# A nanobody against the helical face of a DksA/TraR zinc finger protein

An exposed valine sits in the middle of the site, on a helix of the target, a DksA/TraR C4-type zinc finger domain-containing protein from Micrococcales. A series of nanobody (VHH) variants was ranked against this surface, each made from the best design so far and compared with it. All structures and outcomes here came from a model, and none was checked by experiment.

Target sequence: MRTRLVADLQSARDLEEKIRLEIAAGIESRRGSSNDEVDDPEGSNTAFEGAQSRAMLDQTSRHAQEISIALVRLDEGTYGTCSSCGGGIATGRLEARPSTEHCISCAA

Starting nanobody: EVQLVESGGGLVQPGRSLTLSCAASGFTFRTAFMGWYRQAPGKQRELVALILNIHIHYADSVKGRFTISRDNAKNSIYLQMNSLRPEDTALYYCAKIDFIETNGRAELVYYWGQGTQVTVSS

This is the structural model for those sequences.
């Protein structure tokens, strides 16, 4: 489980960095051109792509944070214990979602 | 150099409140993964609370009584401890937790402060 969590964290952090660079590049391009008008379908698509990139960044960042917490819990010996109720998290749930902090009942 | 300086410990009666502070320096604070740990006499050091960006996690034994917070302007994290009990008596440590990659492998590395003593006694 630890090896999987470590690999997942690295992948999430790499994706975070990639998305941050894409967002930064898009912002710099807009500032240089100051060209995000209605007559430019590319500009409209660029604004839409920026919003999707920020949403993906938020999701990826939350996932990376969850994995980071799970690794600390593994070190503490509380991994696999639900943070809400203190009960055990089902093995199948941990195999499917290694970074989860909650049993299926509490995750709702 | 990573430096973590805890303060705010003391002797308090059961049911009272106390706020611990941890002043941090030597690293980019705003995005740091940090937490509070404690070690009671004769026991191993245990997690109390974690904060990473907006994600917060508490140990079961303190949930609902303790609150971790971060002040980026002061490069500090805090632990507000309410409804204190004798079993909360411990040396409380501030921690910084790093994710370090070496040869494509990631490891967690912990940095500790010197600790601040909290004693809850009648």
């Amino acid at each position: 489980m630890r090896t999987r969590l470590v690999a997942d964290l690295q992948s999430a952090r790499d994706l975070e960095e990639k998305i941050r660079l894409e967002i930064a590049a898009g912002i710099e391009s807009r500032r240089g051109s100051s060209n995000d008008e209605v007559d430019d379908p590319e500009g409209s698509n660029t604004a839409f792509e920026g919003a999707q990139s920020r949403a993906m960044l938020d999701q990826t960042s939350r996932h990376a944070q969850e994995i980071s917490i799970a690794l600390v819990r593994l070190d503490e010996g509380t991994y696999g214990t639900c943070s809400s109720c203190g009960g055990g998290i089902a093995t199948g749930r941990l195999e499917a979602r290694p970074s989860t902090e909650h049993c299926i009942s509490c995750a709702a | 150099e990573v430096q973590l300086v805890e303060s705010g410990g003391g002797l308090v009666q059961p049911g009272r409140s106390l706020t611990l502070s941890c002043a941090a320096s030597g690293f980019t604070f705003r995005t740091a993964f940090m937490g509070w740990y404690r070690q009671a006499p004769g026991k191993q050091r245990e997690l109390v609370a974690l904060i990473l960006n907006i994600h917060i996690h508490y140990a079961d034994s303190v949930k609902g009584r303790f609150t971790i917070s971060r002040d980026n302007a002061k490069n500090s994290i805090y632990l507000q401890m309410n409804s204190l009990r004798p079993e909360d008596t411990a040396l409380y440590y501030c921690a910084k937790i790093d994710f370090i990659e070496t040869n494509g492998r990631a490891e967690l590395v912990y940095y500790w402060g010197q600790g601040t003593q909290v004693t809850v006694s009648s």

Residues are numbered sequentially along each chain, not by an antibody scheme. In the starting complex the valine, target V72, was surrounded by binder F33 from CDR1, L50 from CDR2, and I97 and L108 from CDR3. CDR2 also lay against target Q65 and I69, while CDR3 reached across to target L9 and R13. Around the edge, binder Y110, L47 and K63 formed hydrogen bonds with target D75, E76 and S83, respectively.

## CDR3 and CDR2 along the helices

F99I, in CDR3, was predicted to be harmless but no improvement, so the starting design stayed. Binder F99 had rested against target L9 and R13, whereas I99 lay against target R20 and I23, with the nanobody in a different pose. The comparison was therefore between two arrangements of the complex, and it said little about how isoleucine suited the original spot.

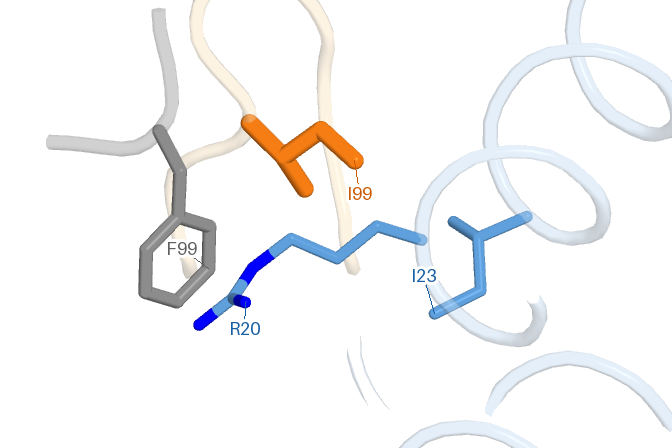
F99I with the old binder laid onto the new pose, showing the old side chain in gray, the new one in orange and target R20 and I23 in blue. Each close-up shows one of several predicted models, with close polar atoms joined by dashes; a bond that most other predictions lack is treated as absent in the text.

I97L, also in CDR3, was a predicted loss. Binder I97 had touched target V72, and with leucine there the model could not place the nanobody reliably. The two side chains match in size and are both nonpolar, so shape probably mattered: isoleucine branches next to the backbone, which may have helped to set the base of the loop.

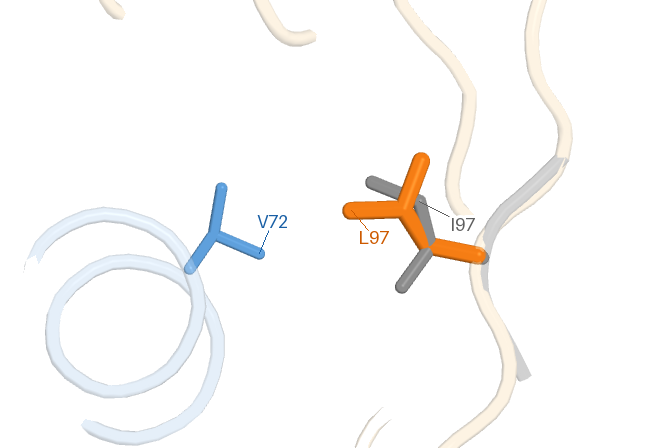
I97L beside target V72, with the variant laid onto the earlier design's pose.

H55Q/E101I was predicted to strengthen binding and became the best design so far. Binder H55 had contacted target Q65 and I69 and hydrogen-bonded to target E101. Q55 instead bonded to the backbone of target R62 and, through its own backbone, to Q65. In CDR3, the binder's own E101 had only grazed target Q10, while I101 settled against L9 and Q10. Either the new hydrogen bonds or the swap of a charge for a nonpolar group beside a leucine could explain the gain, since neither mutation was tried alone.

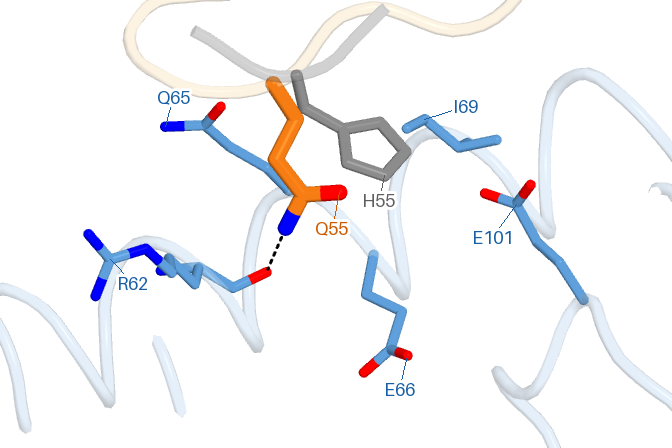
H55Q among target R62, Q65, E66, I69 and E101.

For Y110A, the predicted effect was strongly negative. Binder Y110, near the end of CDR3, had formed a hydrogen bond with target D75, and the alanine design had no dependable pose. Alanine removed both the hydroxyl and the ring, so the cause may have been the missing bond, lost support for the loop, or both.

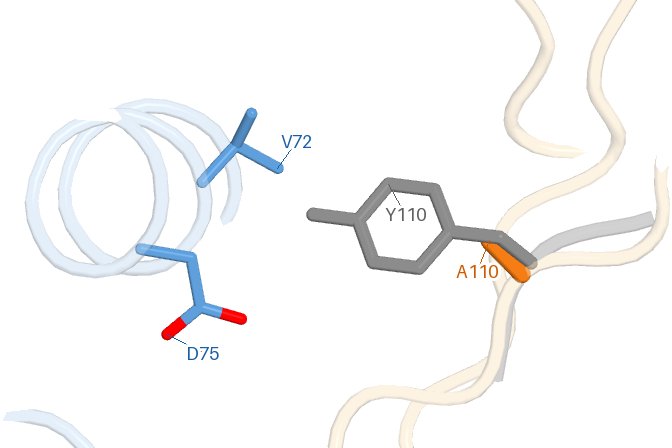
Y110A with target V72 and D75.

L52I, in CDR2, left predicted binding about the same and was not kept. Isoleucine lay against target Q65 and I69, just as leucine had. The backbones of binder I54 and Q55 lost their hydrogen bonds to Q65, and binder I97 replaced F99 against target V72. These small shifts apparently balanced out or mattered little.

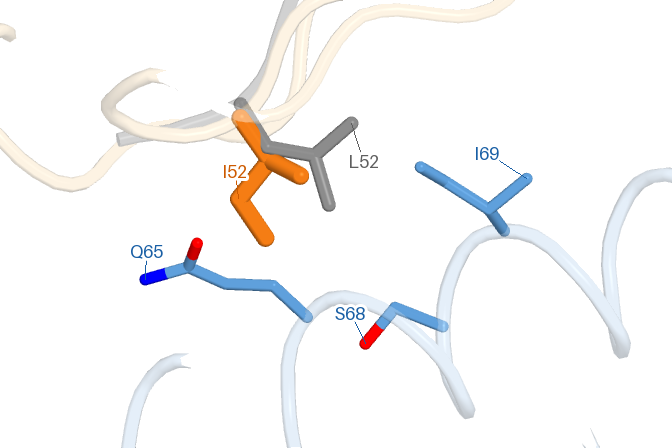
L52I against target Q65, S68 and I69.

L52S was also predicted to be harmless, and leucine again stayed. Serine gave up the contact with target I69 but remained against Q65 and added a hydrogen bond to it. Meanwhile binder L50 picked up I69, and binder I54 reached target S61. In this background, the new bond and the neighbours seemed to make up for the smaller side chain.

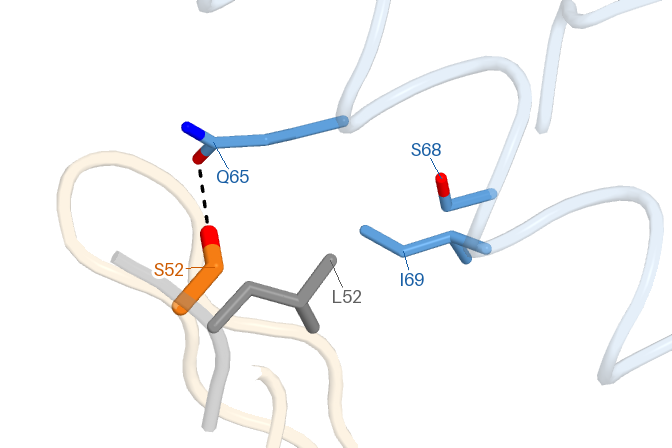
L52S next to target Q65, S68 and I69.

## Around target V6 and V72

A106E made the nanobody far less likely to bind, by the model. Binder A106, in CDR3, had sat against target V6 while its backbone hydrogen-bonded to target R2. No convincing complex emerged with glutamate. Although the nearby arginine might look like a partner for an acid, the side chain faced a nonpolar spot that probably suited neither its charge nor its length.

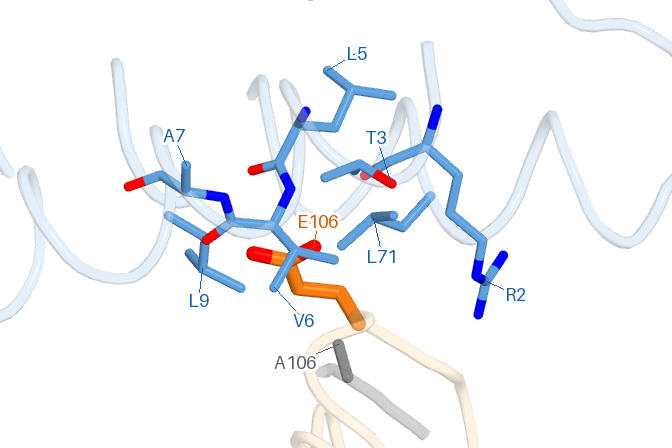
A106E laid onto the earlier design's pose, near target residues including R2, V6, L9 and L71.

I97Y brought a large predicted loss. In the best design so far, binder I97 only brushed target V72, yet tyrosine left the pose uncertain. So light a contact did not explain the result. Together with I97L, it suggested that the position had a narrow tolerance for shape, perhaps because of packing within the nanobody.

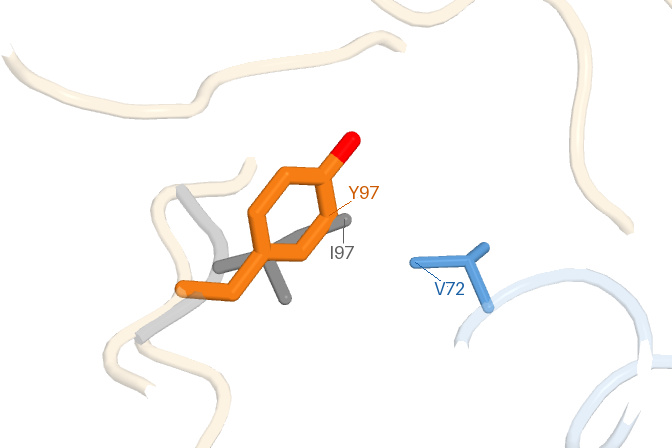
I97Y next to target V72.

F33L/I54T was predicted to weaken binding greatly. Binder F33 had leaned on target S68, and binder I54 had lain along target R62 and Q65, with a backbone hydrogen bond to the latter. The model found no reliable placement for the double mutant. Both mutations reduced nonpolar surface, one in CDR1 and one in CDR2, and their effects could not be separated.

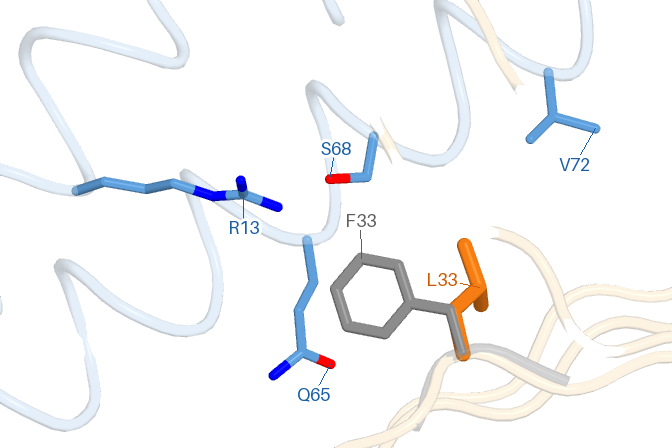
F33L laid onto the earlier design's pose, with target R13, Q65, S68 and V72.

F33P/Y110Q was predicted to be very harmful. It removed the binder's ring at target S68 and the tyrosine that had bonded to target D75, and the complex became uncertain. Proline may have distorted CDR1. However, Y110A had already shown that losing the tyrosine could be costly, so the result could not be assigned to position 33.

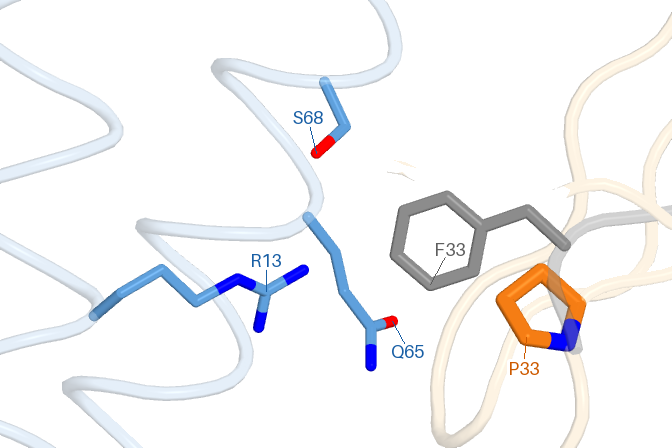
F33P with target R13, Q65 and S68.

## The CDR2 loop at target Q65

N53T gave a predicted gain and was carried forward. Binder N53 had scarcely reached target Q65, whereas T53 hydrogen-bonded to it through both side chain and backbone. Binder I54 gained contact with target S61 and binder Q55 with target I69, although F33 came away from S68. A glutamine amide can both donate and accept hydrogen bonds, and the threonine hydroxyl seemed better placed to pair with it than asparagine had been.

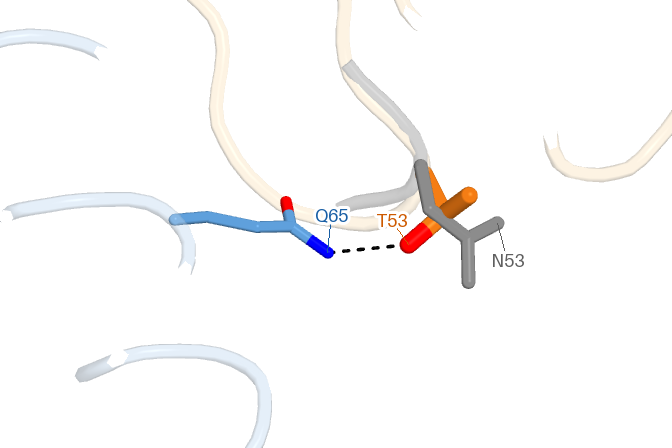
N53T beside target Q65.

L52S, now made alongside T53, was a large predicted loss. Binder L52 had still been lying against target Q65 and I69, but this time serine left no trustworthy pose. The same mutation had been harmless next to N53, so its effect depended on the neighbour. One possible reason is that the loop arrangement with threonine relied on leucine for support.

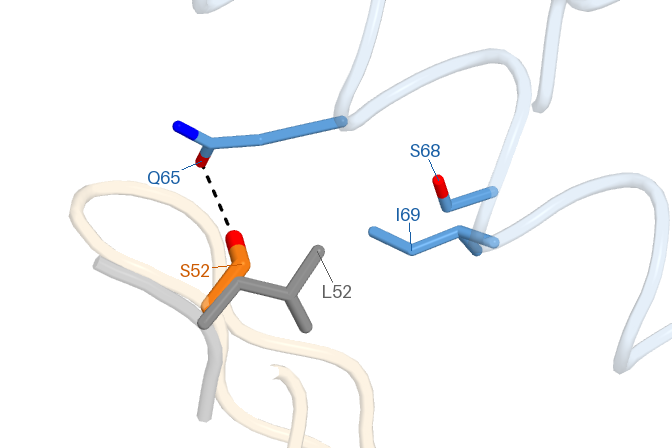
L52S with target Q65, S68 and I69.

With L52F/Q55Y, the nanobody was much less likely to bind, according to the model. Binder L52 and Q55 had both contacted target Q65 and I69, and Q55 had also bonded to the backbone of target R62. The new design could not be placed with confidence. Two aromatic rings may have crowded a loop already close to the helix, though either mutation could have been responsible.

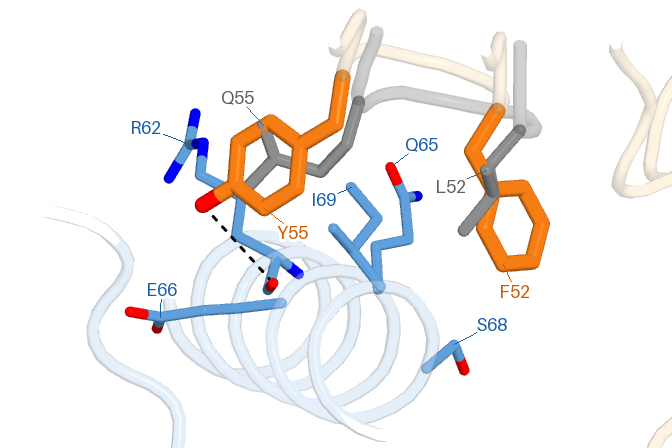
L52F/Q55Y among target R62, Q65, E66, S68 and I69.

## The nonpolar face and its polar rim

F99I, made this time on the design carrying Q55, I101 and T53, was predicted to be helpful and became the best design so far. Like the phenylalanine, binder I99 contacted target L9, S68 and L71 and made a backbone hydrogen bond to R13. It no longer reached target V72, but binder F33 shifted from Q65 onto S68, I69 and V72. CDR2 gave up a little, including the backbone bond from T53 to target Q65. The smaller side chain may have made room for F33, a benefit not seen when the same mutation changed the pose of the starting design.

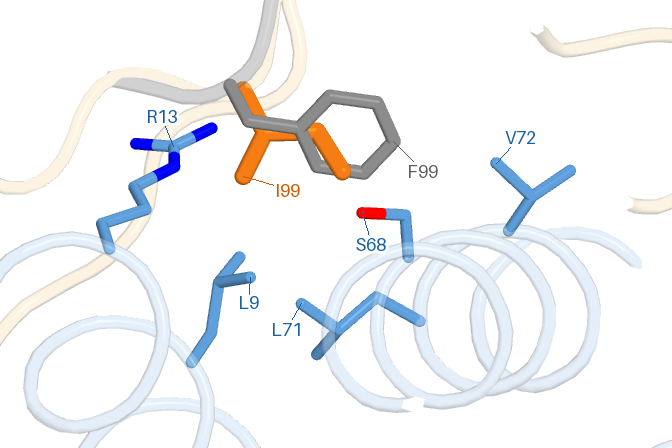
F99I among target L9, R13, S68, L71 and V72.

The predicted effect of Q55K was neutral, and glutamine was retained. Binder Q55 had by now been hydrogen-bonding to target E66 as well as to the R62 backbone. Lysine kept the backbone bond to target Q65 and formed a salt bridge with E66, but lost the bond to R62. The trade appeared even, perhaps because water competes well for charges at the edge of an interface.

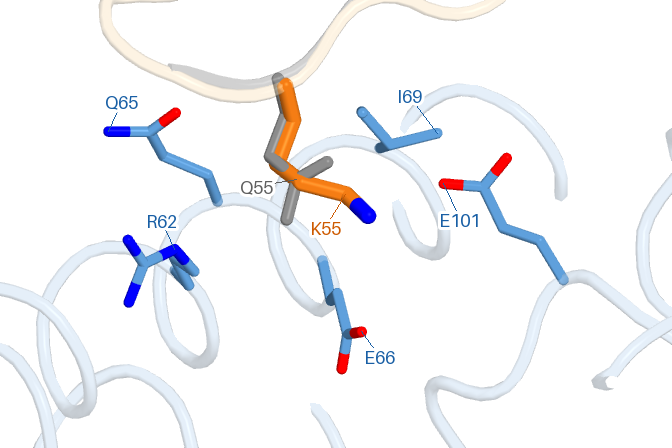
Q55K with target R62, Q65, E66, I69 and E101.

I101Y was predicted to weaken binding. Binder I101 had fitted against target V6, L9 and Q10, and tyrosine kept V6 and L9 but not Q10. Binder I99 also lost its backbone bond to target R13, and binder F33 its contact with target I69. The larger ring probably displaced CDR3 enough to disturb the surrounding fit.

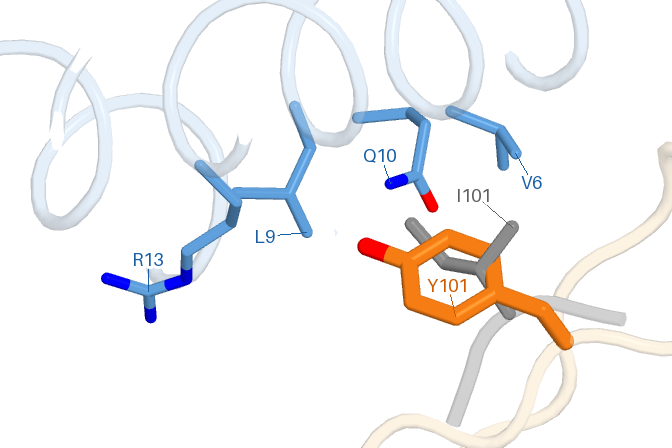
I101Y against target V6, L9, Q10 and R13.

L50E had a strongly negative predicted effect. Binder L50 had covered target I69 and V72 at the centre of the site, and with glutamate the model settled on no clear pose. Burying a carboxylate against these side chains would strip away its water without supplying a polar partner, which was the likely cause.

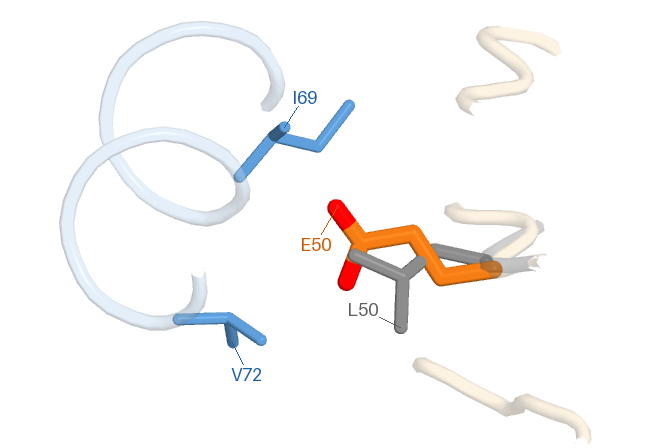
L50E laid onto the earlier design's pose, facing target I69 and V72.

H57F/A106I was a predicted loss. Binder F57 kept the histidine's contacts with target I69 and R73 but could not hydrogen-bond to target E101. Binder I106 stayed on target V6 and reached L71, while its backbone bond to R2 disappeared and binder L108 came off L71. In the framework, D60 gained a hydrogen bond to target S83, and K63 traded its bond there for a salt bridge with target E101. Each mutated position lost a hydrogen bond, and either loss may have outweighed the new contacts.

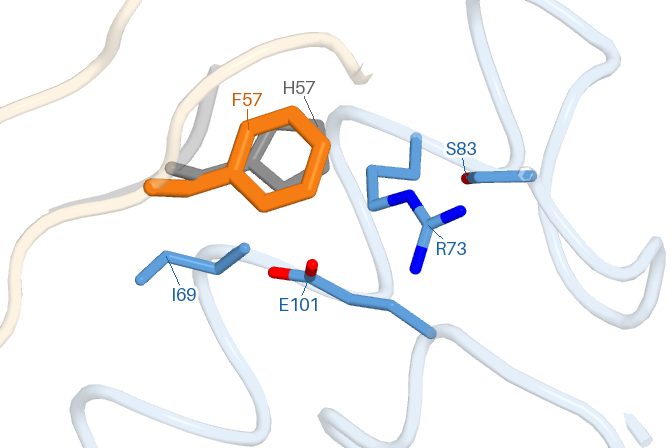
H57F with target I69, R73, S83 and E101.

## The interface as a whole

The best design overall carried N53T/H55Q/F99I/E101I. It showed a large predicted gain over the start, and its interface was modelled with confidence.

Final nanobody: EVQLVESGGGLVQPGRSLTLSCAASGFTFRTAFMGWYRQAPGKQRELVALILTIQIHYADSVKGRFTISRDNAKNSIYLQMNSLRPEDTALYYCAKIDIIITNGRAELVYYWGQGTQVTVSS

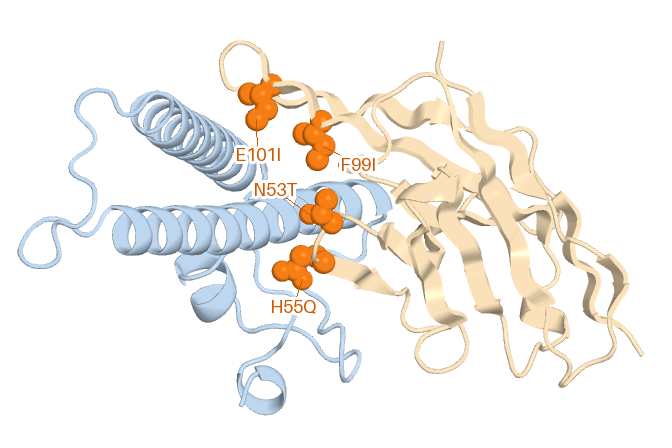
The whole final complex, with the target in pale blue, the binder in pale orange and the side chains that differ from the start as orange spheres.

The predictions favored a nonpolar cover over target I69, L71 and V72, supplied by binder F33, L50, I97, I99 and L108. Isoleucine was preferred to leucine or tyrosine at 97, and to phenylalanine at 99 once the other mutations were present. Toward target V6, L9 and Q10, the favored designs had compact nonpolar residues, I101 and A106. Phenylalanine remained the choice at 33, although it was never changed alone.

Around target Q65, the model favored hydrogen-bonding side chains in CDR2, with threonine at 53 and glutamine or lysine at 55, backed by an aliphatic residue at 52. At the rim, it favored keeping binder Y110 for target D75 and, less certainly, H57 for target E101. The changes to avoid were an acid at binder 50 or 106, tyrosine at 97 or 101, removal of the tyrosine at 110, paired aromatics at 52 and 55, and serine at 52 when threonine occupied 53.